Fitting a minibinder to the AH domain-containing protein of Eptatretus burgeri

The chemical problem at this site was to cover greasy helical surface without stranding the charged side chains around it, since burying a charge without a partner is costly. The target was the AH domain-containing protein from Eptatretus burgeri, possibly just one domain of it. All structures and effects described here are plausible but untested predictions from a structural model.

Target sequence: METSDIYQGCSRDEFDRMVRGQDSSVVNKVQQTYWKTKQVLIRATGKREDEYVVASDAVIDAKLEVFRSVQRTCLDLVKVAEMYQHRLFAVAQAEHEMGRFLKIKGKEDKTKAGQMMEATGRALCNSSQHRLSLGHPLARLHQDVETFQCRAVEDMWQTVQRMEAARTEYRGALLWMKNISQELDPDTYKQLEKFRKVCLLKYMKNLFVLLLYQ

Starting binder, 68 residues forming two helices joined by a long loop: MDEEELEELEEFFEELMEEEFGGDDIDLSDLDDPKFYDENGYPTRAYYRRYRQQRAFELFAEILEALA

Folding the sequences together gives this model.
């Protein structure tokens, strides 16, 4: 058990680096919390719970469904915004081309029909210009959602996959131990129990990381 | 919680921080620091990583307060 010396030394060095390099009010709050946390851990003998069994699956699965809805919404919004942009520009281009055509032909025709053509051409060119002005807020929406998807949602998705794999491995260990008869020798049973604890800790670590995205 | 469980919890947090963020590269600069934004003003992955570092300390402190 060499981790206690390394643990205390690493924790002190990390705290000193945090204090030395980061002095904002937000950084101070985080640094104070870390140091307070460390001091309480050293002194506390309180109760922290037993191993996670799969008892909290419903809560975790509900949170995962919310995340999947967010992920799907982001991906769908990116696609819809791209498609809308392309179709918006195509309509605006067609309006402009028809408007120019009618303005030219309307000026060539000195009848009442020529006047109507010229007026209609002006209206189409104006409509094209207004339609193009919608492109700016739409492009902003597209970029907002795309950057969020790429920089936050995708990383959370990878954490979800790691958590689900760790949960599956832990459940497999539990079922394996439950299904094996009591005829295992004591040494084999101790190895299985070590493996179960390792799987539990791995699952708990990934669950903790997933909670950081909230 | 007995002393062994406390040490396990401390080791859990230390290992988590090392695995997720790398222990020597923790950067808790102000989230308003320009290095966390790209040329278009959008948060980078570094922004979100920095946010998660802060959340980790906050969540761990909440757990310890619940044990007190």
């Amino acid at each position: 058990m060499e981790t206690s010396d390394i643990y205390q030394g690493c924790s002190r060095d990390e705290f000193d680096r945090m204090v030395r390099g980061q002095d904002s009010s937000v950084v101070n709050k985080v640094q104070q919390t870390y140091w307070k946390t460390k001091q309480v851990l050293i002194r506390a003998t309180g109760k922290r719970e037993d191993e996670y069994v799969v008892a909290s699956d419903a809560v975790i699965d509900a949170k995962l469904e919310v995340f999947r809805s967010v992920q799907r919404t982001c991906l769908d919004l990116v696609k819809v915004a791209e498609m809308y942009q392309h179709r918006l520009f195509a309509v605006a281009q067609a309006e402009h081309e028809m408007g120019r055509f009618l303005k030219i032909k309307g000026k060539e025709d000195k009848t009442k029909a020529g006047q109507m053509m010229e007026a209609t051409g002006r209206a189409l060119c104006n409509s094209s210009q207004h339609r193009l002005s919608l492109g700016h807020p739409l492009a902003r929406l597209h970029q907002d959602v795309e950057t969020f998807q790429c920089r936050a949602v995708e990383d959370m998705w990878q954490t979800v996959q790691r958590m689900e794999a760790a949960r599956t491995e832990y459940r497999g260990a539990l079922l394996w131990m439950k299904n094996i008869s009591q005829e295992l020798d004591p040494d084999t049973y101790k190895q299985l129990e070590k493996f179960r604890k390792v799987c539990l800790l791995k699952y708990m670590k990934n669950l903790f990381v997933l909670l950081l995205y909230q | 919680m007995d002393e062994e469980e406390l040490e396990e919890l401390e080791e859990f947090f230390e290992e988590l921080m090392e695995e997720e963020f790398g222990g020597d590269d923790i950067d808790l600069s102000d989230l308003d620091d320009p290095k966390f934004y790209d040329e278009n003003g959008y948060p980078t992955r570094a922004y979100y990583r920095r946010y998660r570092q802060q959340r980790a300390f906050e969540l761990f402190a909440e757990i310890l307060e619940a044990l007190a």

The first mutant combined L16F, D27V, Y48F and R55M, and was a far poorer predicted binder than the start. It could not be placed reliably on the target. Binder Leu16 had rested against target Lys205, Phe208 and Val209, Tyr48 against target Arg151 and Ala152, and Arg55 against target Leu212, while loop residue Asp27 had no regular partner. A ring at 16 may have crowded its neighbors, but the changes could not be separated.

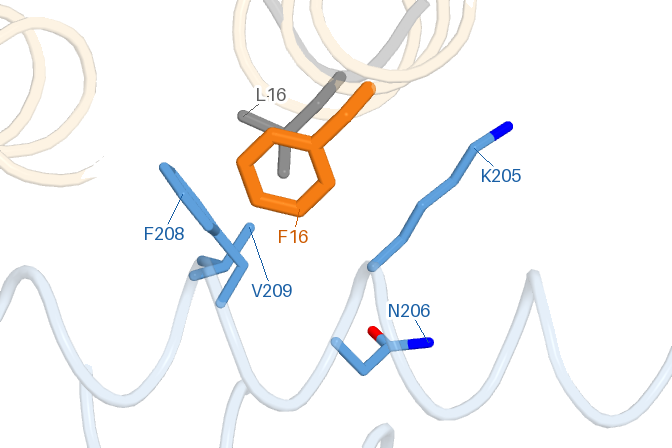
L16F overlaid on the earlier pose near target Lys205, Phe208 and Val209, with the old side chain gray, the new one orange and target residues blue. Dashes in these pictures mark polar contacts in a single prediction; the discussion ignores those that don't recur across predictions.

D2E, L6V, E19Q and R52Y together also came out far behind in the prediction, with no dependable binding arrangement. Near the binder's N terminus, Asp2 had only grazed the target, while Leu6 lay on target Leu41, Ile42 and Ala44. Binder Glu19 had paired with target Lys205, and Arg52 had stretched along target Leu212 and Tyr213. Shortening the leucine or replacing the flexible arginine with a ring could have spoiled the fit.

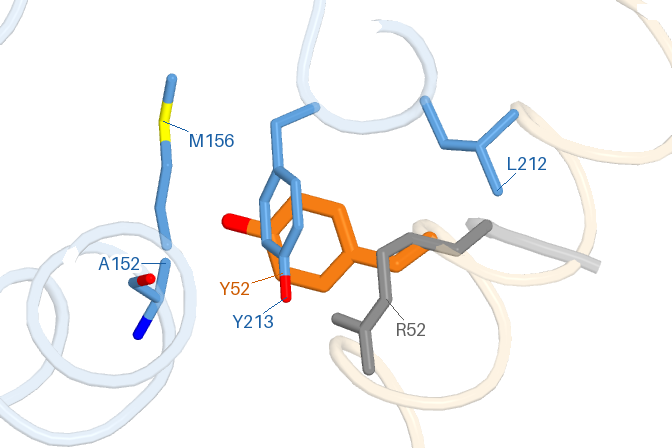
R52Y overlaid on the earlier pose beside target Leu212 and Tyr213.

With E20R and L59F, predicted binding was sharply reduced and the placement was again uncertain. Binder Glu20 had formed a salt bridge with target Arg162, so an arginine would probably turn attraction into repulsion. Leu59, on the second helix, had nestled against target Phe208 and Leu211, where a ring might not fit as well.

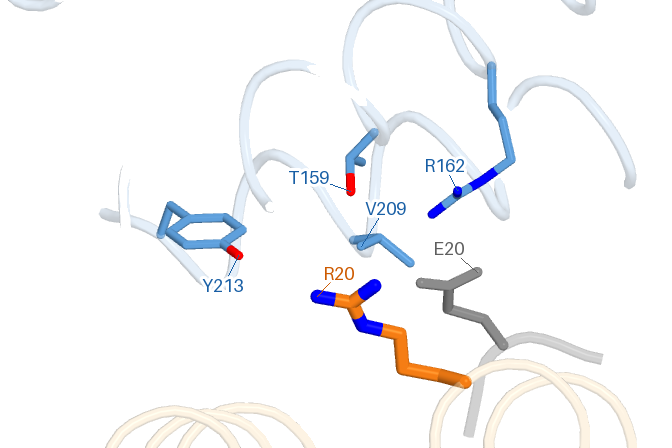
E20R near target Arg162 and Val209.

The pair F57L and L64A was expected to hurt badly, and gave no trustworthy complex. Binder Phe57 had covered target Met18, Val30 and Tyr34, and Leu64 had met target Thr37 and Leu41. Both changes trimmed hydrophobic side chains, though that alone need not explain the result.

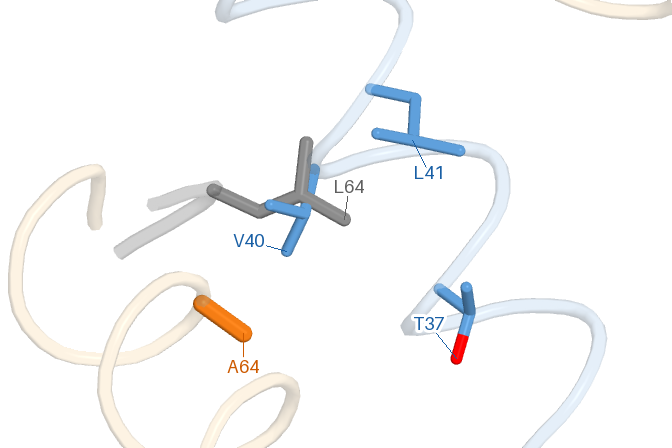
L64A beside target Thr37, Val40 and Leu41.

A mutant carrying P43D and Y48V fell far behind in the prediction, without a credible docking position. The backbone of binder Pro43 had hydrogen-bonded to target Arg151, which the Tyr48 ring also leaned on. Losing proline may have loosened the loop, and valine offers less surface and suits a helix poorly.

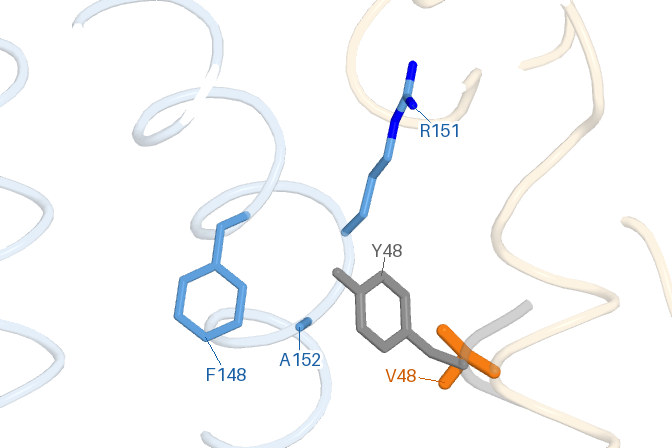
Y48V overlaid on the earlier pose near target Phe148, Arg151 and Ala152.

E14K with F57E left predicted binding about unchanged. Binder Glu14 had bridged to target Lys38 but also sat near the like charge of target Glu14. The binder moved, neither new side chain held a contact, and it let go of target Thr33, Thr37 and Leu211. Evidently the Phe57 ring was dispensable in this mutant. The start remained the best design so far.

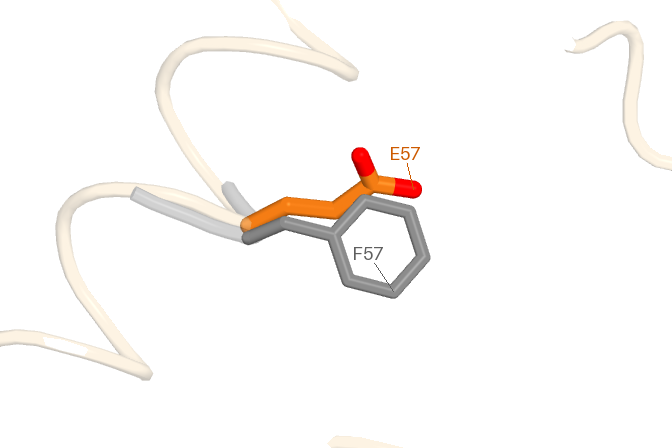
F57E with the old binder overlaid on the new pose and no target residue close enough to draw.

N40D and Y51R came out ahead in the prediction, and both were kept. In the binder's loop, Asn40 had merely brushed target Gln143, whereas Asp40 hydrogen-bonded to it, plausibly because a carboxylate is a stronger acceptor. Binder Tyr51 had skimmed target Leu212 and Gln214, and Arg51 found no lasting partner. The binder also adopted a different pose, so the gain could not be assigned to the hydrogen bond alone.

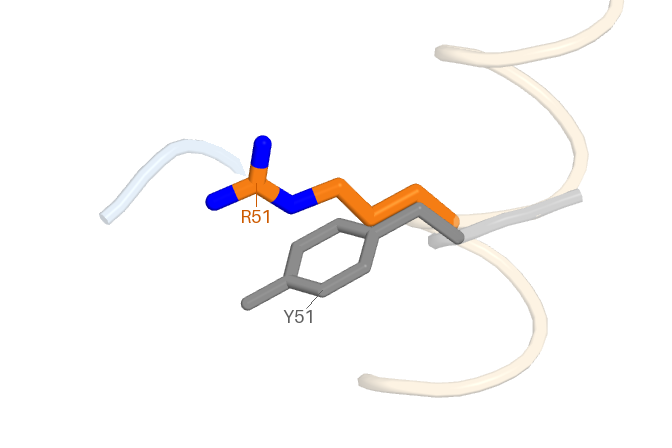
Y51R with the old binder overlaid on the new pose and no target residue within drawing range.

Adding L16I and L64K improved the modelled interface again, and this mutant became the best design so far. Binder Ile16 kept target Lys205 and Phe208 but gave up Val209, while binder Glu15 settled against Lys205 and Ala56 against Phe208. Position 64 was by now off the interface, where lysine should suit water better than leucine. Either change may have encouraged the closer fit.

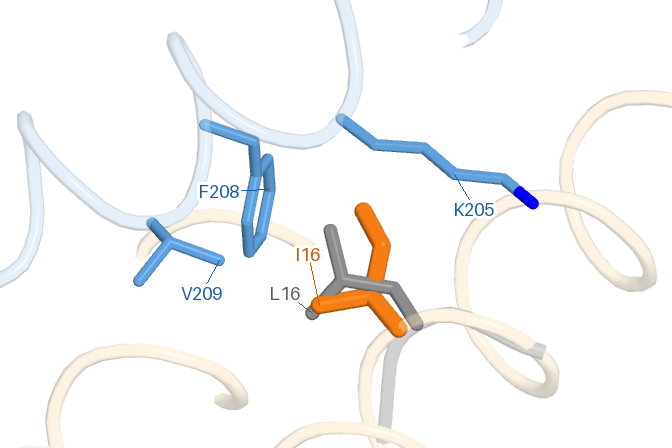
L16I near target Lys205, Phe208 and Val209, with the old binder overlaid on the new pose.

F13Y plus R51V made a poorer predicted binder. Binder Phe13 had lain against target Phe208, but the tyrosine hardly reached it, and binder Ala56 lost that ring too as the complex shifted. The added hydroxyl may have been unwelcome on this greasy surface. Valine at 51 also gave up the arginine's faint touch on target Gln214.

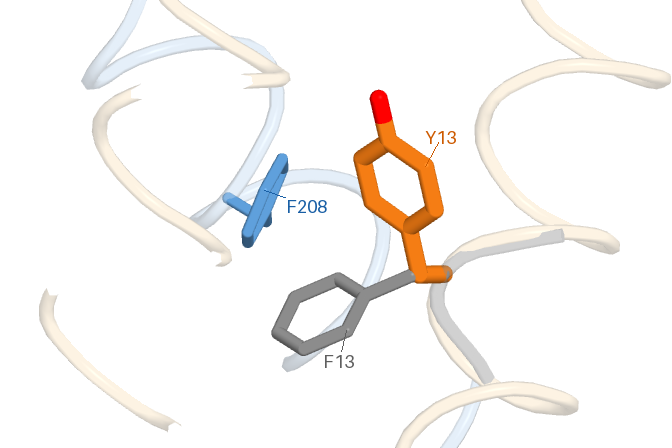
F13Y beside target Phe208, with the old binder overlaid on the new pose.

The modelled interface deteriorated with D40Y, R55K, I63V and A66G. Binder Tyr40 lost the hydrogen bond to target Gln143, although Lys55 still lay along target Leu212. The shorter Val63 met target Val40 instead of Phe208, and Gly66 grazed target Arg43. The first helix slid toward target Gln32 and Lys36, losing contacts with Met204, Lys205 and Phe208, apparently a poor trade.

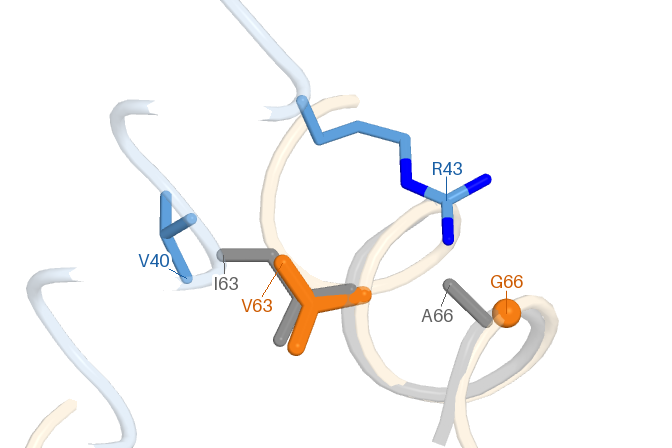
I63V and A66G near target Val40 and Arg43, with the old binder overlaid on the new pose.

E15K, E19A, F57W and A66M were together expected to hurt greatly. Binder Glu15 and Glu19 had both formed salt bridges with target Lys205. Both were lost, a like charge took the place of one, and the binder moved. There was little compensation, since Trp57 stayed clear of the target and Met66 only skimmed target Val40 and Arg43.

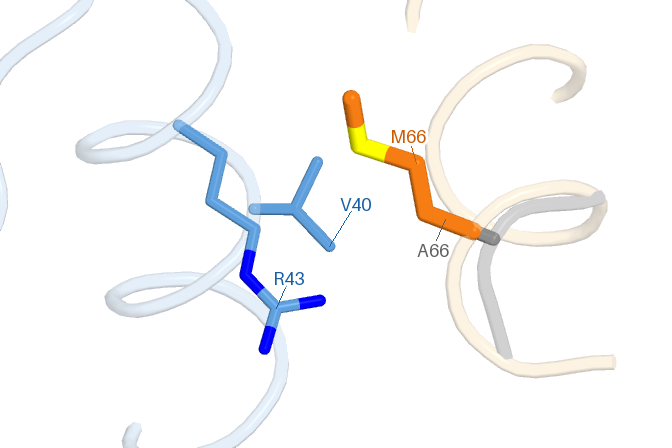
A66M near target Val40 and Arg43, with the old binder overlaid on the new pose.

Predicted binding held roughly level with F60M and E62A, which were not kept. The flexible binder Met60 reached target Phe208 more fully than phenylalanine had, with no evident benefit. Position 62 had no consistent contact either way.

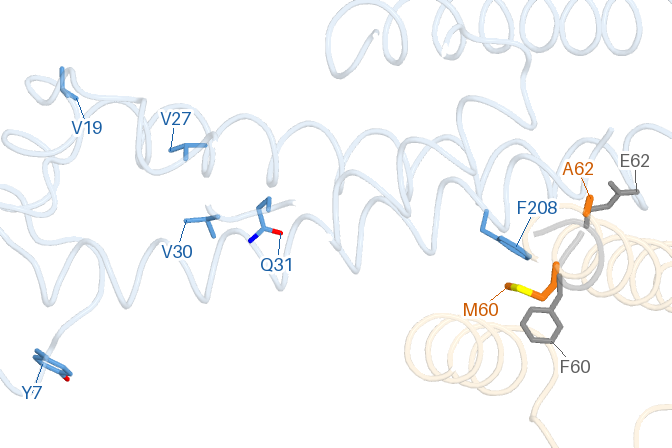
F60M and E62A, with target residues including Val27, Val30 and Phe208.

E19Q and I26V likewise made little difference to the prediction and were dropped. Binder Gln19 lost the salt bridge to target Lys205, loop position 26 stayed out of contact, and a shift took binder Ala56 off target Phe208. That bridge therefore seemed expendable, perhaps because the binder still had Glu15.

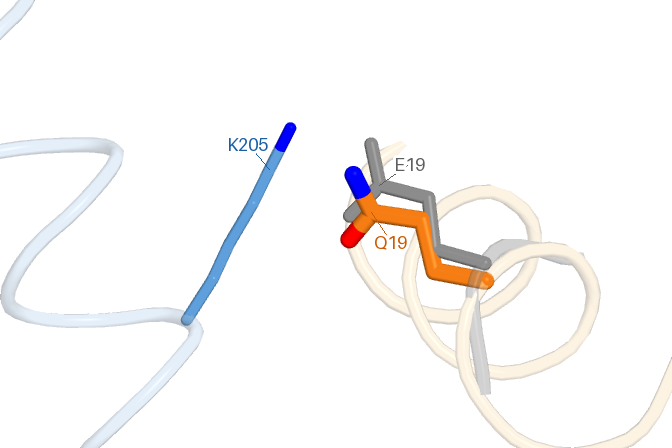
E19Q beside target Lys205.

Combining E8M, E15Q, E19D and L59D gave a much poorer predicted binder with no reliable placement. Binder Glu8 had been free of the target, but the changes at 15 and 19 neutralized one partner of target Lys205 and shortened the other. Asp59 also put a charge where leucine had met target Phe208 and Leu211, probably a costly place to shed water.

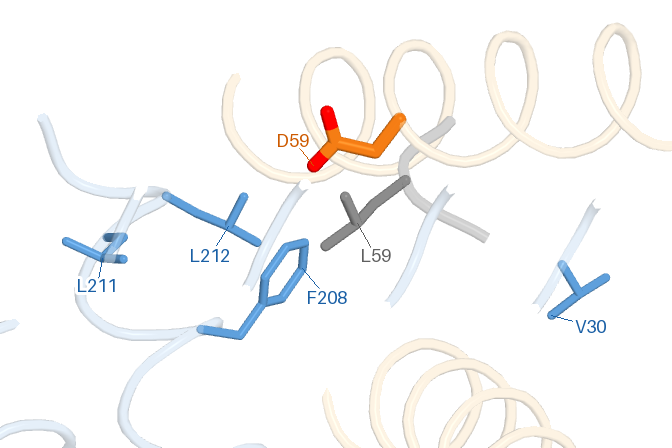
L59D near target Phe208, Leu211 and Leu212.

The mutant with E10D, D30S, Y47W and F60S came out ahead in the prediction and became the best design so far. Binder positions 10, 30 and 47 had no persistent target contact before or after, and Ser60 only brushed target Phe208, as phenylalanine had. The contacts did not explain the gain.

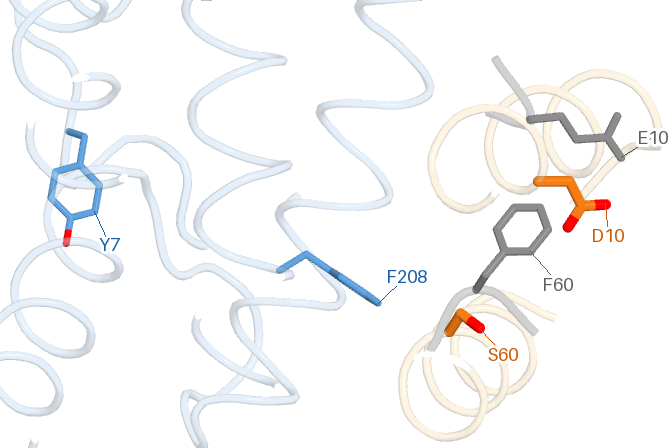
F60S and E10D with target Tyr7 and Phe208.

F21L with R45H greatly reduced predicted binding. Binder Leu21 still touched target Leu212 and His45 still lay on target Arg151, but the salt bridge to target Asp155 disappeared. Histidine, shorter and mostly neutral, was probably a poor substitute for arginine there. Farther off, binder Phe12 lost target Leu201 and Glu15 lost target Lys205.

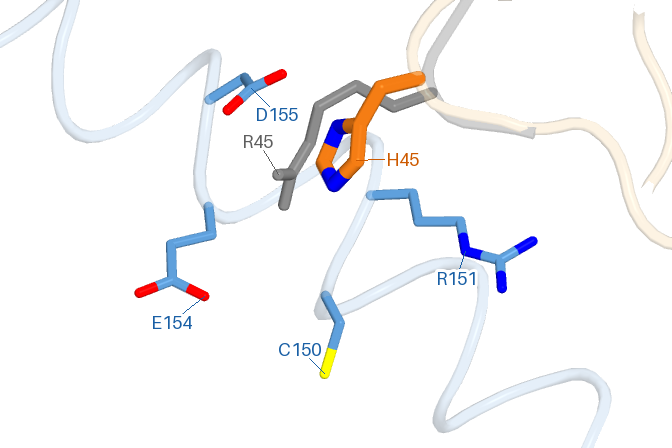
R45H near target Arg151 and Asp155.

After F12I and L59Y, the modelled interface deteriorated severely. Binder Phe12 had spanned target Thr33, Leu201, Met204 and Lys205, whereas the smaller isoleucine scarcely reached Leu201. Tyr59 retained target Phe208 but not Leu211, and the repositioned binder lost its Ile63 contact with Phe208. Both changes seemed to disturb the shape of the hydrophobic face.

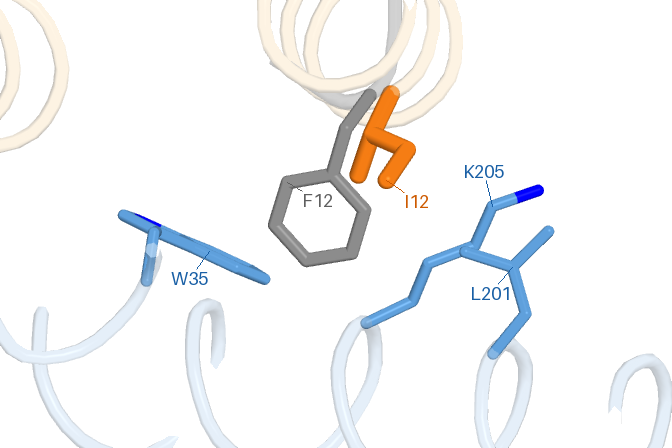
F12I near target Leu201 and Lys205, with the old binder overlaid on the new pose.

The best design overall carried E10D, L16I, D30S, N40D, Y47W, Y51R, F60S and L64K. It was a far better predicted binder than the start, with a confidently modelled interface.

Final sequence: MDEEELEELDEFFEEIMEEEFGGDDIDLSSLDDPKFYDEDGYPTRAWYRRRRQQRAFELSAEIKEALA

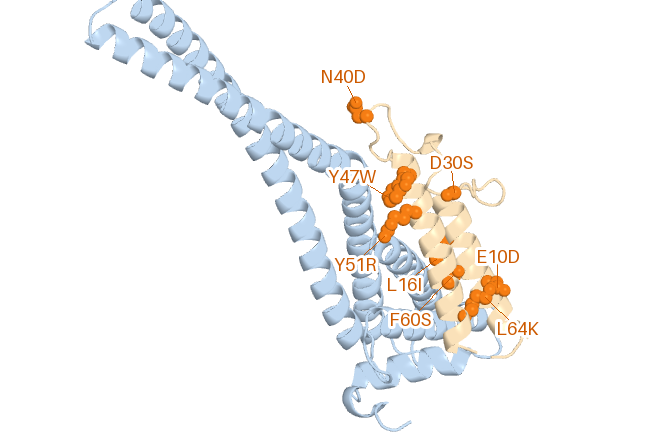
The final complex, with the target pale blue, the binder pale orange and side chains that differ from the start as orange spheres.

Because changes always came in groups, individual preferences remained inferences. The predictions favored a hydrophobic face around target Phe208, Leu211 and Leu212, built from binder Phe13, Ile16, Phe21, Ala56, Leu59 and Ile63, with a large ring at 12 reaching target Leu201 and Met204. Binder Arg52 and Arg55 added their long side chains against Leu212.

Around that face, the predictions favored acids at binder 15, 20 and 38 for target Lys205, Arg162 and Arg151, and arginine at 45 for target Asp155. Binder Asp40, Tyr42, Pro43 and Tyr48 held the target stretch from Gln143 to Ala152. Binder positions 19, 57, 60 and 64 could accept polar residues in some combinations. The changes to avoid, judging by the poorer predicted binders, were reversing the charge at 15 or 20, shrinking 12 or 45, adding a hydroxyl at 13, and putting a ring or a charge at 59.